# Minibinder mutations against a Kineococcus phosphopantetheine-binding protein

The binder covered a mostly helical surface of this Kineococcus phosphopantetheine-binding protein, where nonpolar side chains lay among serines and charged residues. The starting minibinder, 73 residues long, met it with its first two helices. All structures and binding effects described here were inferred by computation, and none was observed experimentally.

Target sequence, possibly a single domain: MPAPLTPLTPLTVEAVLSDLASAAGLPREEVAREDPLDDLGVDSIRLMALVDRWRRAGADVSFPRIAAARTVEDVLIVLVPTPSRKA

Starting binder: SPTFEERFDRVFLSYYRLILESDDPKARRKYRKKQEKLKDLYRKWQDAGGDEEVDAEVEAVLRETEEELEELQ

Backbone model:
């Protein structure tokens, strides 16, 4: 059985950006944080497939939060959380 | 009882699976349209900040959607 995903290793910004670029069929350098997701042309099914993959990798993310994201930055905020602030 | 967020997640996942599993392009197009409507409703709900009229709309649509999904199983 393959080892489970590296436990507790969070998704990185670069991993998420690379996944979005791959889903869009674009080179990684053509994806910027401020880009609207509509401009990237990632259809809803490919985006849901990414959510499914990220959840299997241990991300605690809901489908609607990603589906409703407007920009690449919105996706990053959901998937690459700021570490607990201990407040 | 499940929250609106949890109910949205379940219905999004269900339609995603229906789209992947359906061999009928017309059915897939219908399911994609439903997902788009759910996305718009979710955004409306997030933007509304607890508005009672919006919450009532969300409840009605989620209930209808959950019933539709049960009929498809």
């Amino acid at each position: 059985m393959p080892a489970p995903l590296t436990p507790l290793t969070p998704l990185t910004v670069e991993a998420v950006l690379s996944d979005l670029a791959s889903a869009a069929g674009l080179p990684r350098e053509e994806v910027a944080r401020e880009d609207p997701l509509d401009d990237l042309g990632v259809d809803s099914i490919r985006l849901m497939a990414l959510v499914d993959r990220w959840r299997r990798a241990g991300a605690d993310v809901s489908f609607p939060r990603i589906a409703a994201a407007r920009t690449v930055e919105d996706v990053l905020i959901v998937l690459v959380p700021t570490p607990s602030r201990k407040a | 009882s499940p929250t609106f967020e949890e109910r949205f997640d379940r219905v999004f996942l269900s339609y995603y699976r229906l789209i992947l599993e359906s061999d009928d392009p017309k059915a897939r197009r219908k399911y994609r349209k439903k997902q788009e409507k759910l996305k718009d409703l979710y955004r409306k709900w997030q933007d509304a900040g607890g508005d009672e009229e919006v919450d009532a709309e969300v409840e009605a649509v989620l209930r209808e959607t959950e019933e539709e999904l049960e009929e498809l199983q």

Each design was made from the baseline, the best binder up to that point, and compared with it. Mutations always refer to the binder and were carried forward only where stated.

## R43K

R43, on helix 2, hydrogen-bonded to the backbone of target A68 and A69 and lay against A68 and the like-charged R70. The substitution was predicted to underperform the baseline by a wide margin. Lysine kept only the A68 packing. With the charge unchanged, arginine's reach and hydrogen-bonding guanidinium group probably made the difference.

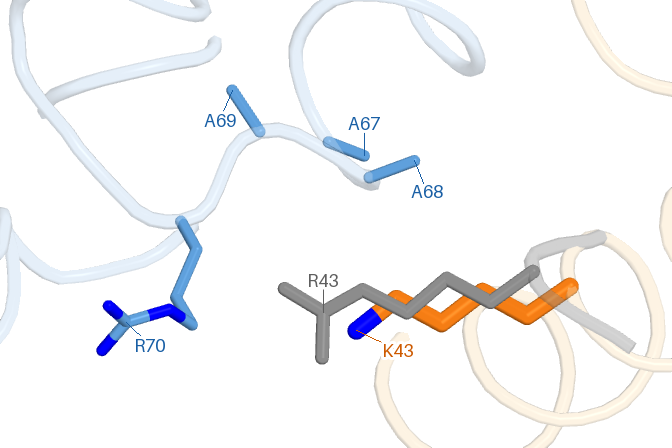
R43K beside target A68, A69 and R70, with the old side chain gray, the new one orange and the target blue. Only one of the repeated predictions is pictured each time, with dashes for its possible hydrogen bonds; the text goes by what most predictions agree on, which may be fewer bonds.

## Y16V+A48G+A56R

Y16, on helix 1, rested on target M48 and A49, while binder A48 (helix 2) and A56 (helix 3) made no lasting contact. With these mutations applied, predicted binding was reduced. V16 touched only target M48, and the other two stayed off the interface. Lost packing or a glycine-destabilized helix could each have been responsible.

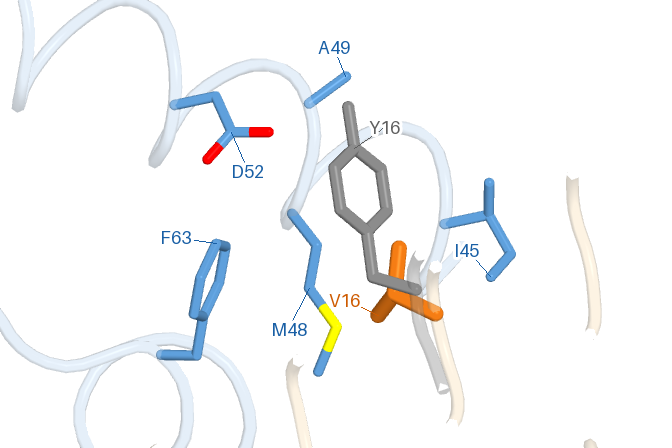
Y16V near target I45, M48 and A49.

## F12L

F12, on helix 1, sat against target F63, P64 and A67. Incorporating leucine was expected to reduce affinity. It reached only P64, and binder D9 lost target S62, suggesting that leucine was too small to span this nonpolar patch.

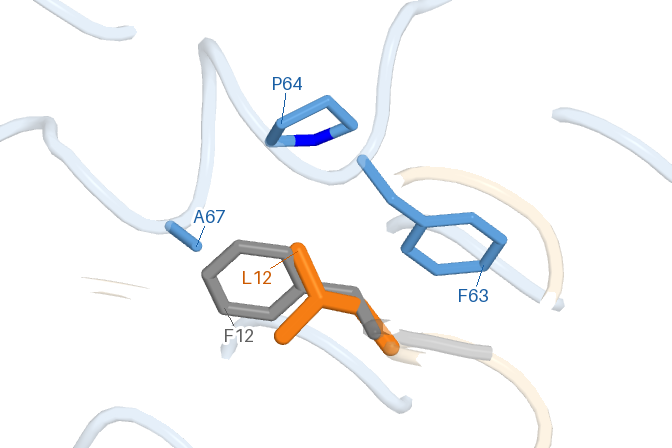
F12L with target F63, P64 and A67.

## E5K+F8L+I19L

Along helix 1, E5 hydrogen-bonded to target S62, F8 touched P64 and I19 touched I45. In this variant, modelled recognition of the target was far poorer than in the baseline. No reliable binding mode emerged, and the charge reversal could not be separated from the two packing changes.

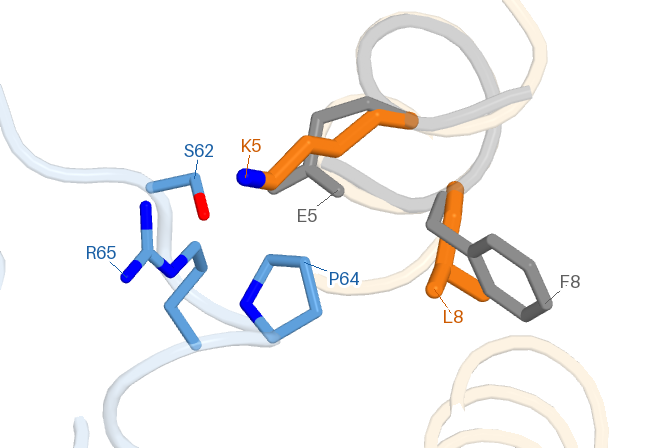
E5K+F8L overlaid near target S62, P64 and R65.

## L20V+R32L+Y42L

L20, on helix 1, grazed target I45. On helix 2, R32 leaned on I45 and Y42 covered P64, R65 and A68. The variant's computed affinity was lower than the baseline's. V20 and L32 preserved their predecessors' contacts, but L42 retained only P64, making the missing ring a plausible, though not isolated, cause.

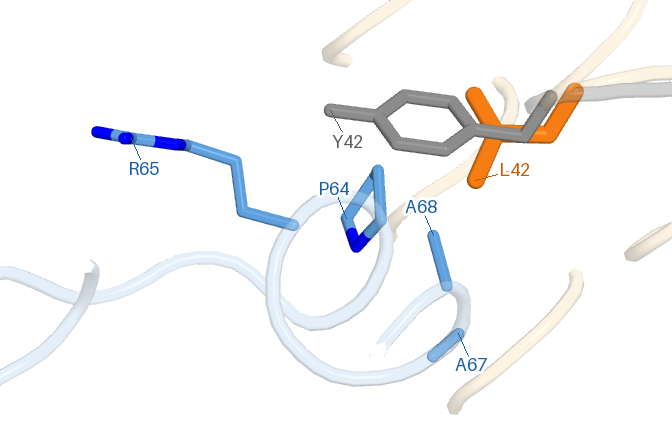
Y42L against target P64, R65 and A68.

## L13K+Y16V+L20M

On helix 1, L13 contacted target F63, Y16 contacted M48 and A49, and L20 brushed I45. This set was predicted to outperform the baseline, and all three mutations were carried forward.

K13 lay along target M48 and F63, V16 nestled among S44, I45, M48 and F63, and M20 settled on I45. Binder Q35 gained a hydrogen bond to target S44, although D9 lost its R55 salt bridge and S62 contact, and F12 lost A67. A small residue at 16 may have let the helix sit closer, but Y16V had also appeared in a poorer design, so the credit belonged to the combination.

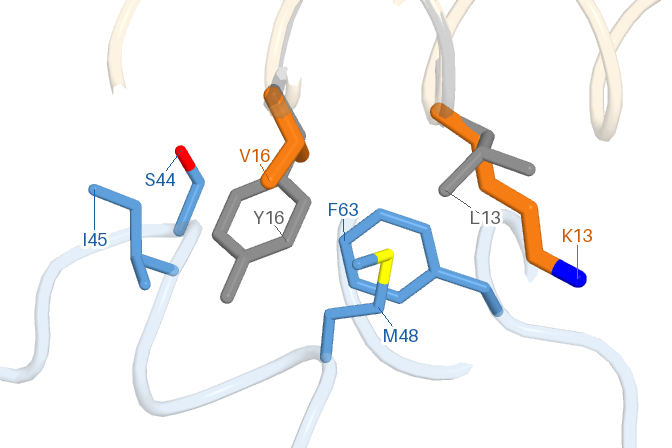
L13K+Y16V in an overlay with target S44, I45, M48 and F63.

## F8D+V16L+R43E

F8 touched target P64, V16 sat among S44, I45, M48 and F63, and R43 engaged A68 and R70. With the three replaced, predicted binding fell sharply, and the binder could not be placed with confidence. A charge against proline, crowding at 16 or loss of arginine's backbone hydrogen bond could all have contributed.

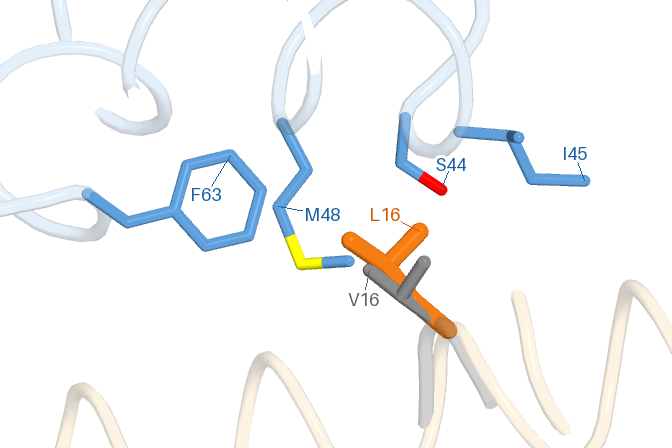
V16L overlaid among target S44, I45, M48 and F63.

## E5D+K13V+Y42K

E5 hydrogen-bonded to target S62, K13 ran along M48 and F63, and Y42 covered P64, R65 and A68. Incorporating these mutations was expected to reduce affinity greatly. The complex had no dependable arrangement. Shorter side chains at 5 and 13 may have fallen short of their partners, while K42 would have brought positive charge toward target R65.

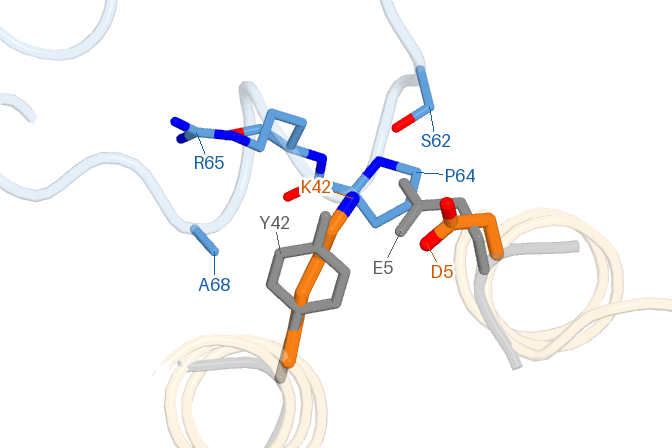
E5D+Y42K overlaid beside target S62, P64, R65 and A68.

## D9E

D9, on helix 1, touched target P64. In the D9E variant, modelled recognition was about equal to the baseline's, and aspartate stayed. The longer glutamate formed a salt bridge with target R55 and touched F63, while binder F12 gained S44 and A67. These gains were perhaps offset: E5 lost target S62, F12 lost P64, V16 lost F63, and K13 came near the like-charged R55.

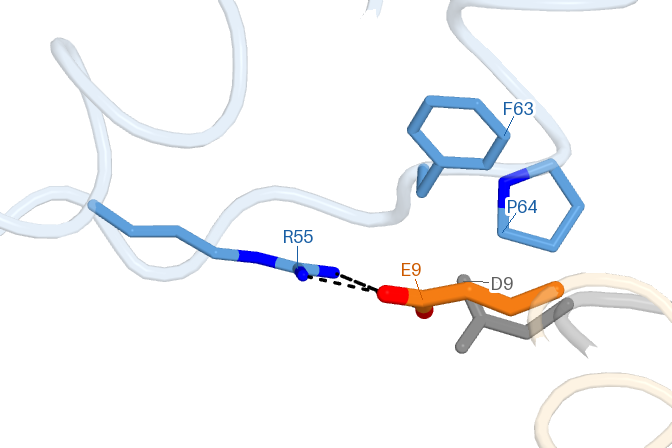
D9E with target R55, F63 and P64.

## F8L+D9Y+K39Q

F8 and D9 both contacted target P64, while K39, on helix 2, formed a salt bridge with D38 and lay on A67 and A68. The variant's computed affinity was much lower than the baseline's. Its placement was uncertain, so the contacts offered no explanation, though glutamine could not have kept the salt bridge.

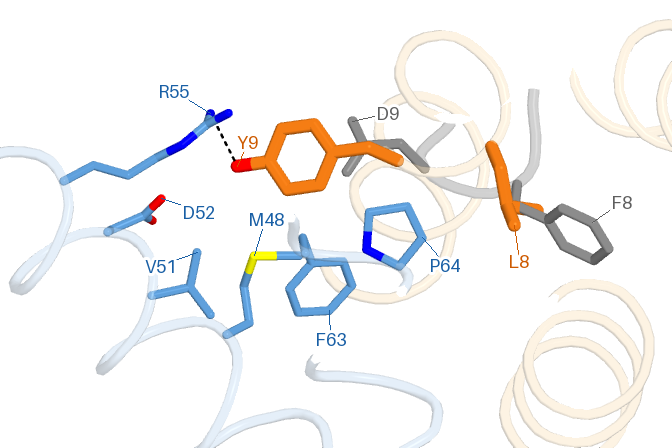
F8L+D9Y near target R55, F63 and P64.

## M20F

M20 rested on target I45. The substitution was predicted to outperform the baseline and was carried forward. F20 kept the same partner, and binder F12 regained target A67, while Q35 lost its hydrogen bond to S44. The broad, rigid ring probably covered the isoleucine better than flexible methionine had.

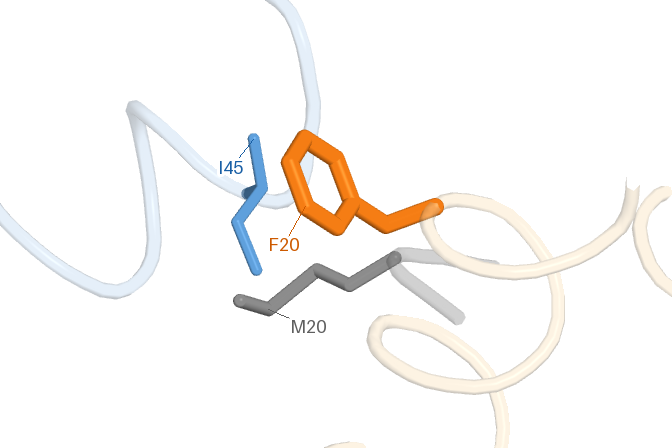
M20F next to target I45.

## F12Y

F12 again spanned target F63, P64 and A67. With F12Y applied, predicted binding was greatly reduced. Tyrosine held F63 and A67 but lost P64, as though the added hydroxyl fitted this nonpolar site poorly and shifted the ring.

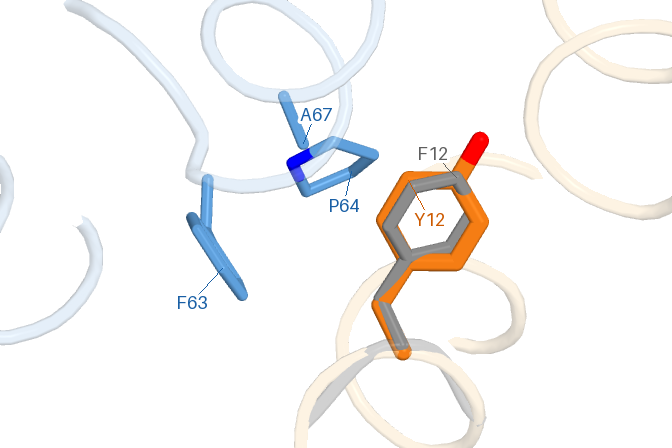
F12Y against target F63, P64 and A67.

## R17H

R17, on helix 1, leaned on target M48. Incorporating histidine was expected to leave affinity about the same, and arginine stayed. H17 also touched M48, and binder Q35 recovered its hydrogen bond to target S44. The contact apparently did not require a full positive charge.

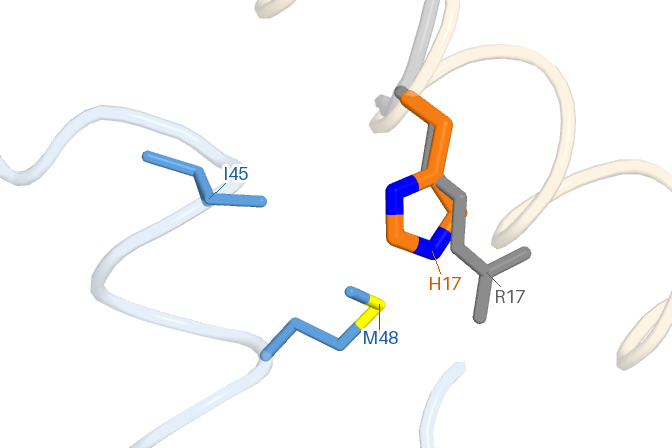
R17H near target I45 and M48.

## Q35L

Q35, on helix 2, only skimmed target S44. In the Q35L variant, modelled recognition was far poorer than in the baseline. Leucine grazed target I45 instead, binder K13 lost M48, and V16 lost S44 and I45. A D9 salt bridge to target R55 and an R32 contact with I45 did not compensate. Glutamine may have helped to seat helix 1 despite its slight direct contact.

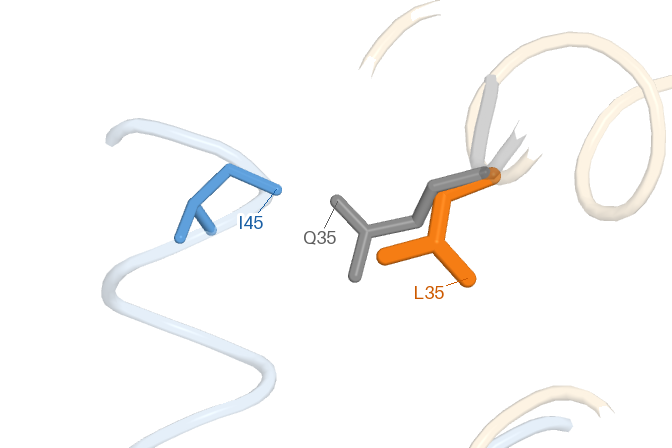
Q35L in an overlay with target I45.

## K13F

K13 lay along target M48 and F63. The variant's computed affinity was much lower than the baseline's. Phenylalanine touched only M48, and binder F12 lost target A67, although K39 picked up that contact and Q35 hydrogen-bonded to S44. Lysine's slender, flexible chain probably fitted where a ring could not.

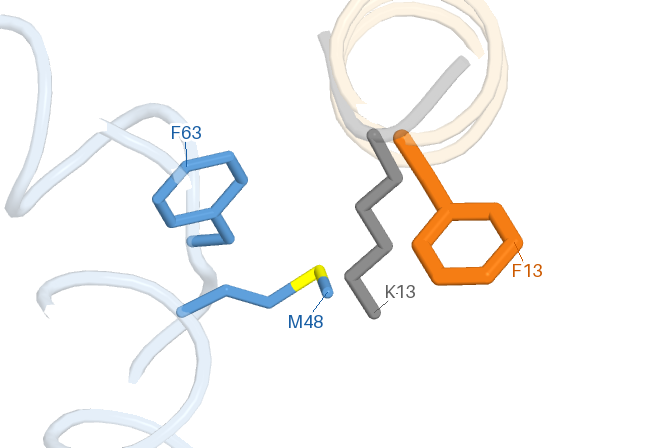
K13F beside target M48 and F63.

## Y42S

Y42 covered target P64, R65 and A68. The substitution was predicted to underperform the baseline severely, and no convincing complex was found. Serine kept a hydroxyl but lacked the ring, suggesting that tyrosine's broad packing surface anchored helix 2.

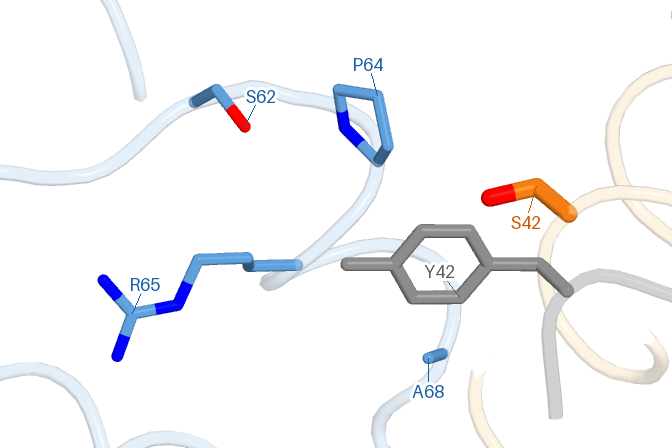
Y42S with target P64, R65 and A68.

## D9V+F12Y+R17L

D9 touched target P64, F12 spanned F63, P64 and A67, and R17 leaned on M48. With these mutations applied, predicted binding dropped steeply. V9 contacted target F63 and P64, Y12 again missed P64, and L17 barely reached I45 and M48. Binder E5 lost target S62 and V16 lost F63, while Q35 gained its S44 hydrogen bond. F12Y had been costly alone and may have accounted for much of the drop.

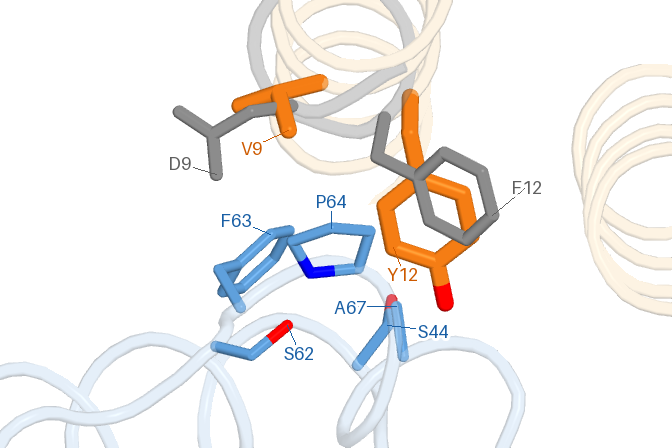
D9V+F12Y near target F63, P64 and A67.

## What the target wants from a binder

The best design carried L13K+Y16V+L20F relative to the start. It had a confidently modelled interface and was predicted to bind far better than the starting binder.

Final binder: SPTFEERFDRVFKSYVRLIFESDDPKARRKYRKKQEKLKDLYRKWQDAGGDEEVDAEVEAVLRETEEELEELQ

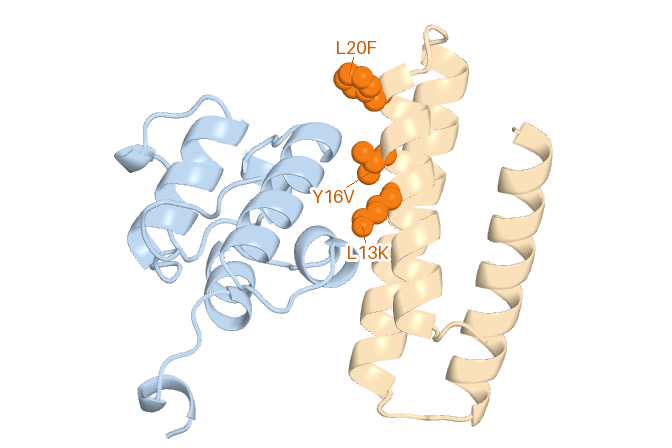
The final complex, with the target pale blue, the binder pale orange and side chains that differ from the start as orange spheres.

On helix 1, the predictions favored phenylalanine at 12 against target F63, P64 and A67, and at 20 against I45. Between them, a slender K13 and a small V16 worked in combination around target M48 and F63. E5 at target S62 and F8 at P64 were retained, though never varied alone. Positions 9 and 17 tolerated glutamate and histidine, respectively.

On helix 2, the predictions favored a large aromatic side chain at 42 over target P64, R65 and A68, arginine at 43 for the A68 backbone, and polar glutamine at 35. Salt bridges from binder K39 to target D38 and from binder D47 to target R70 completed the modelled interface.

The predictions argued against leucine or tyrosine at 12, phenylalanine at 13, leucine at 35, serine at 42 and lysine at 43. Side-chain shape seemed to matter more than simply adding hydrophobicity or preserving charge.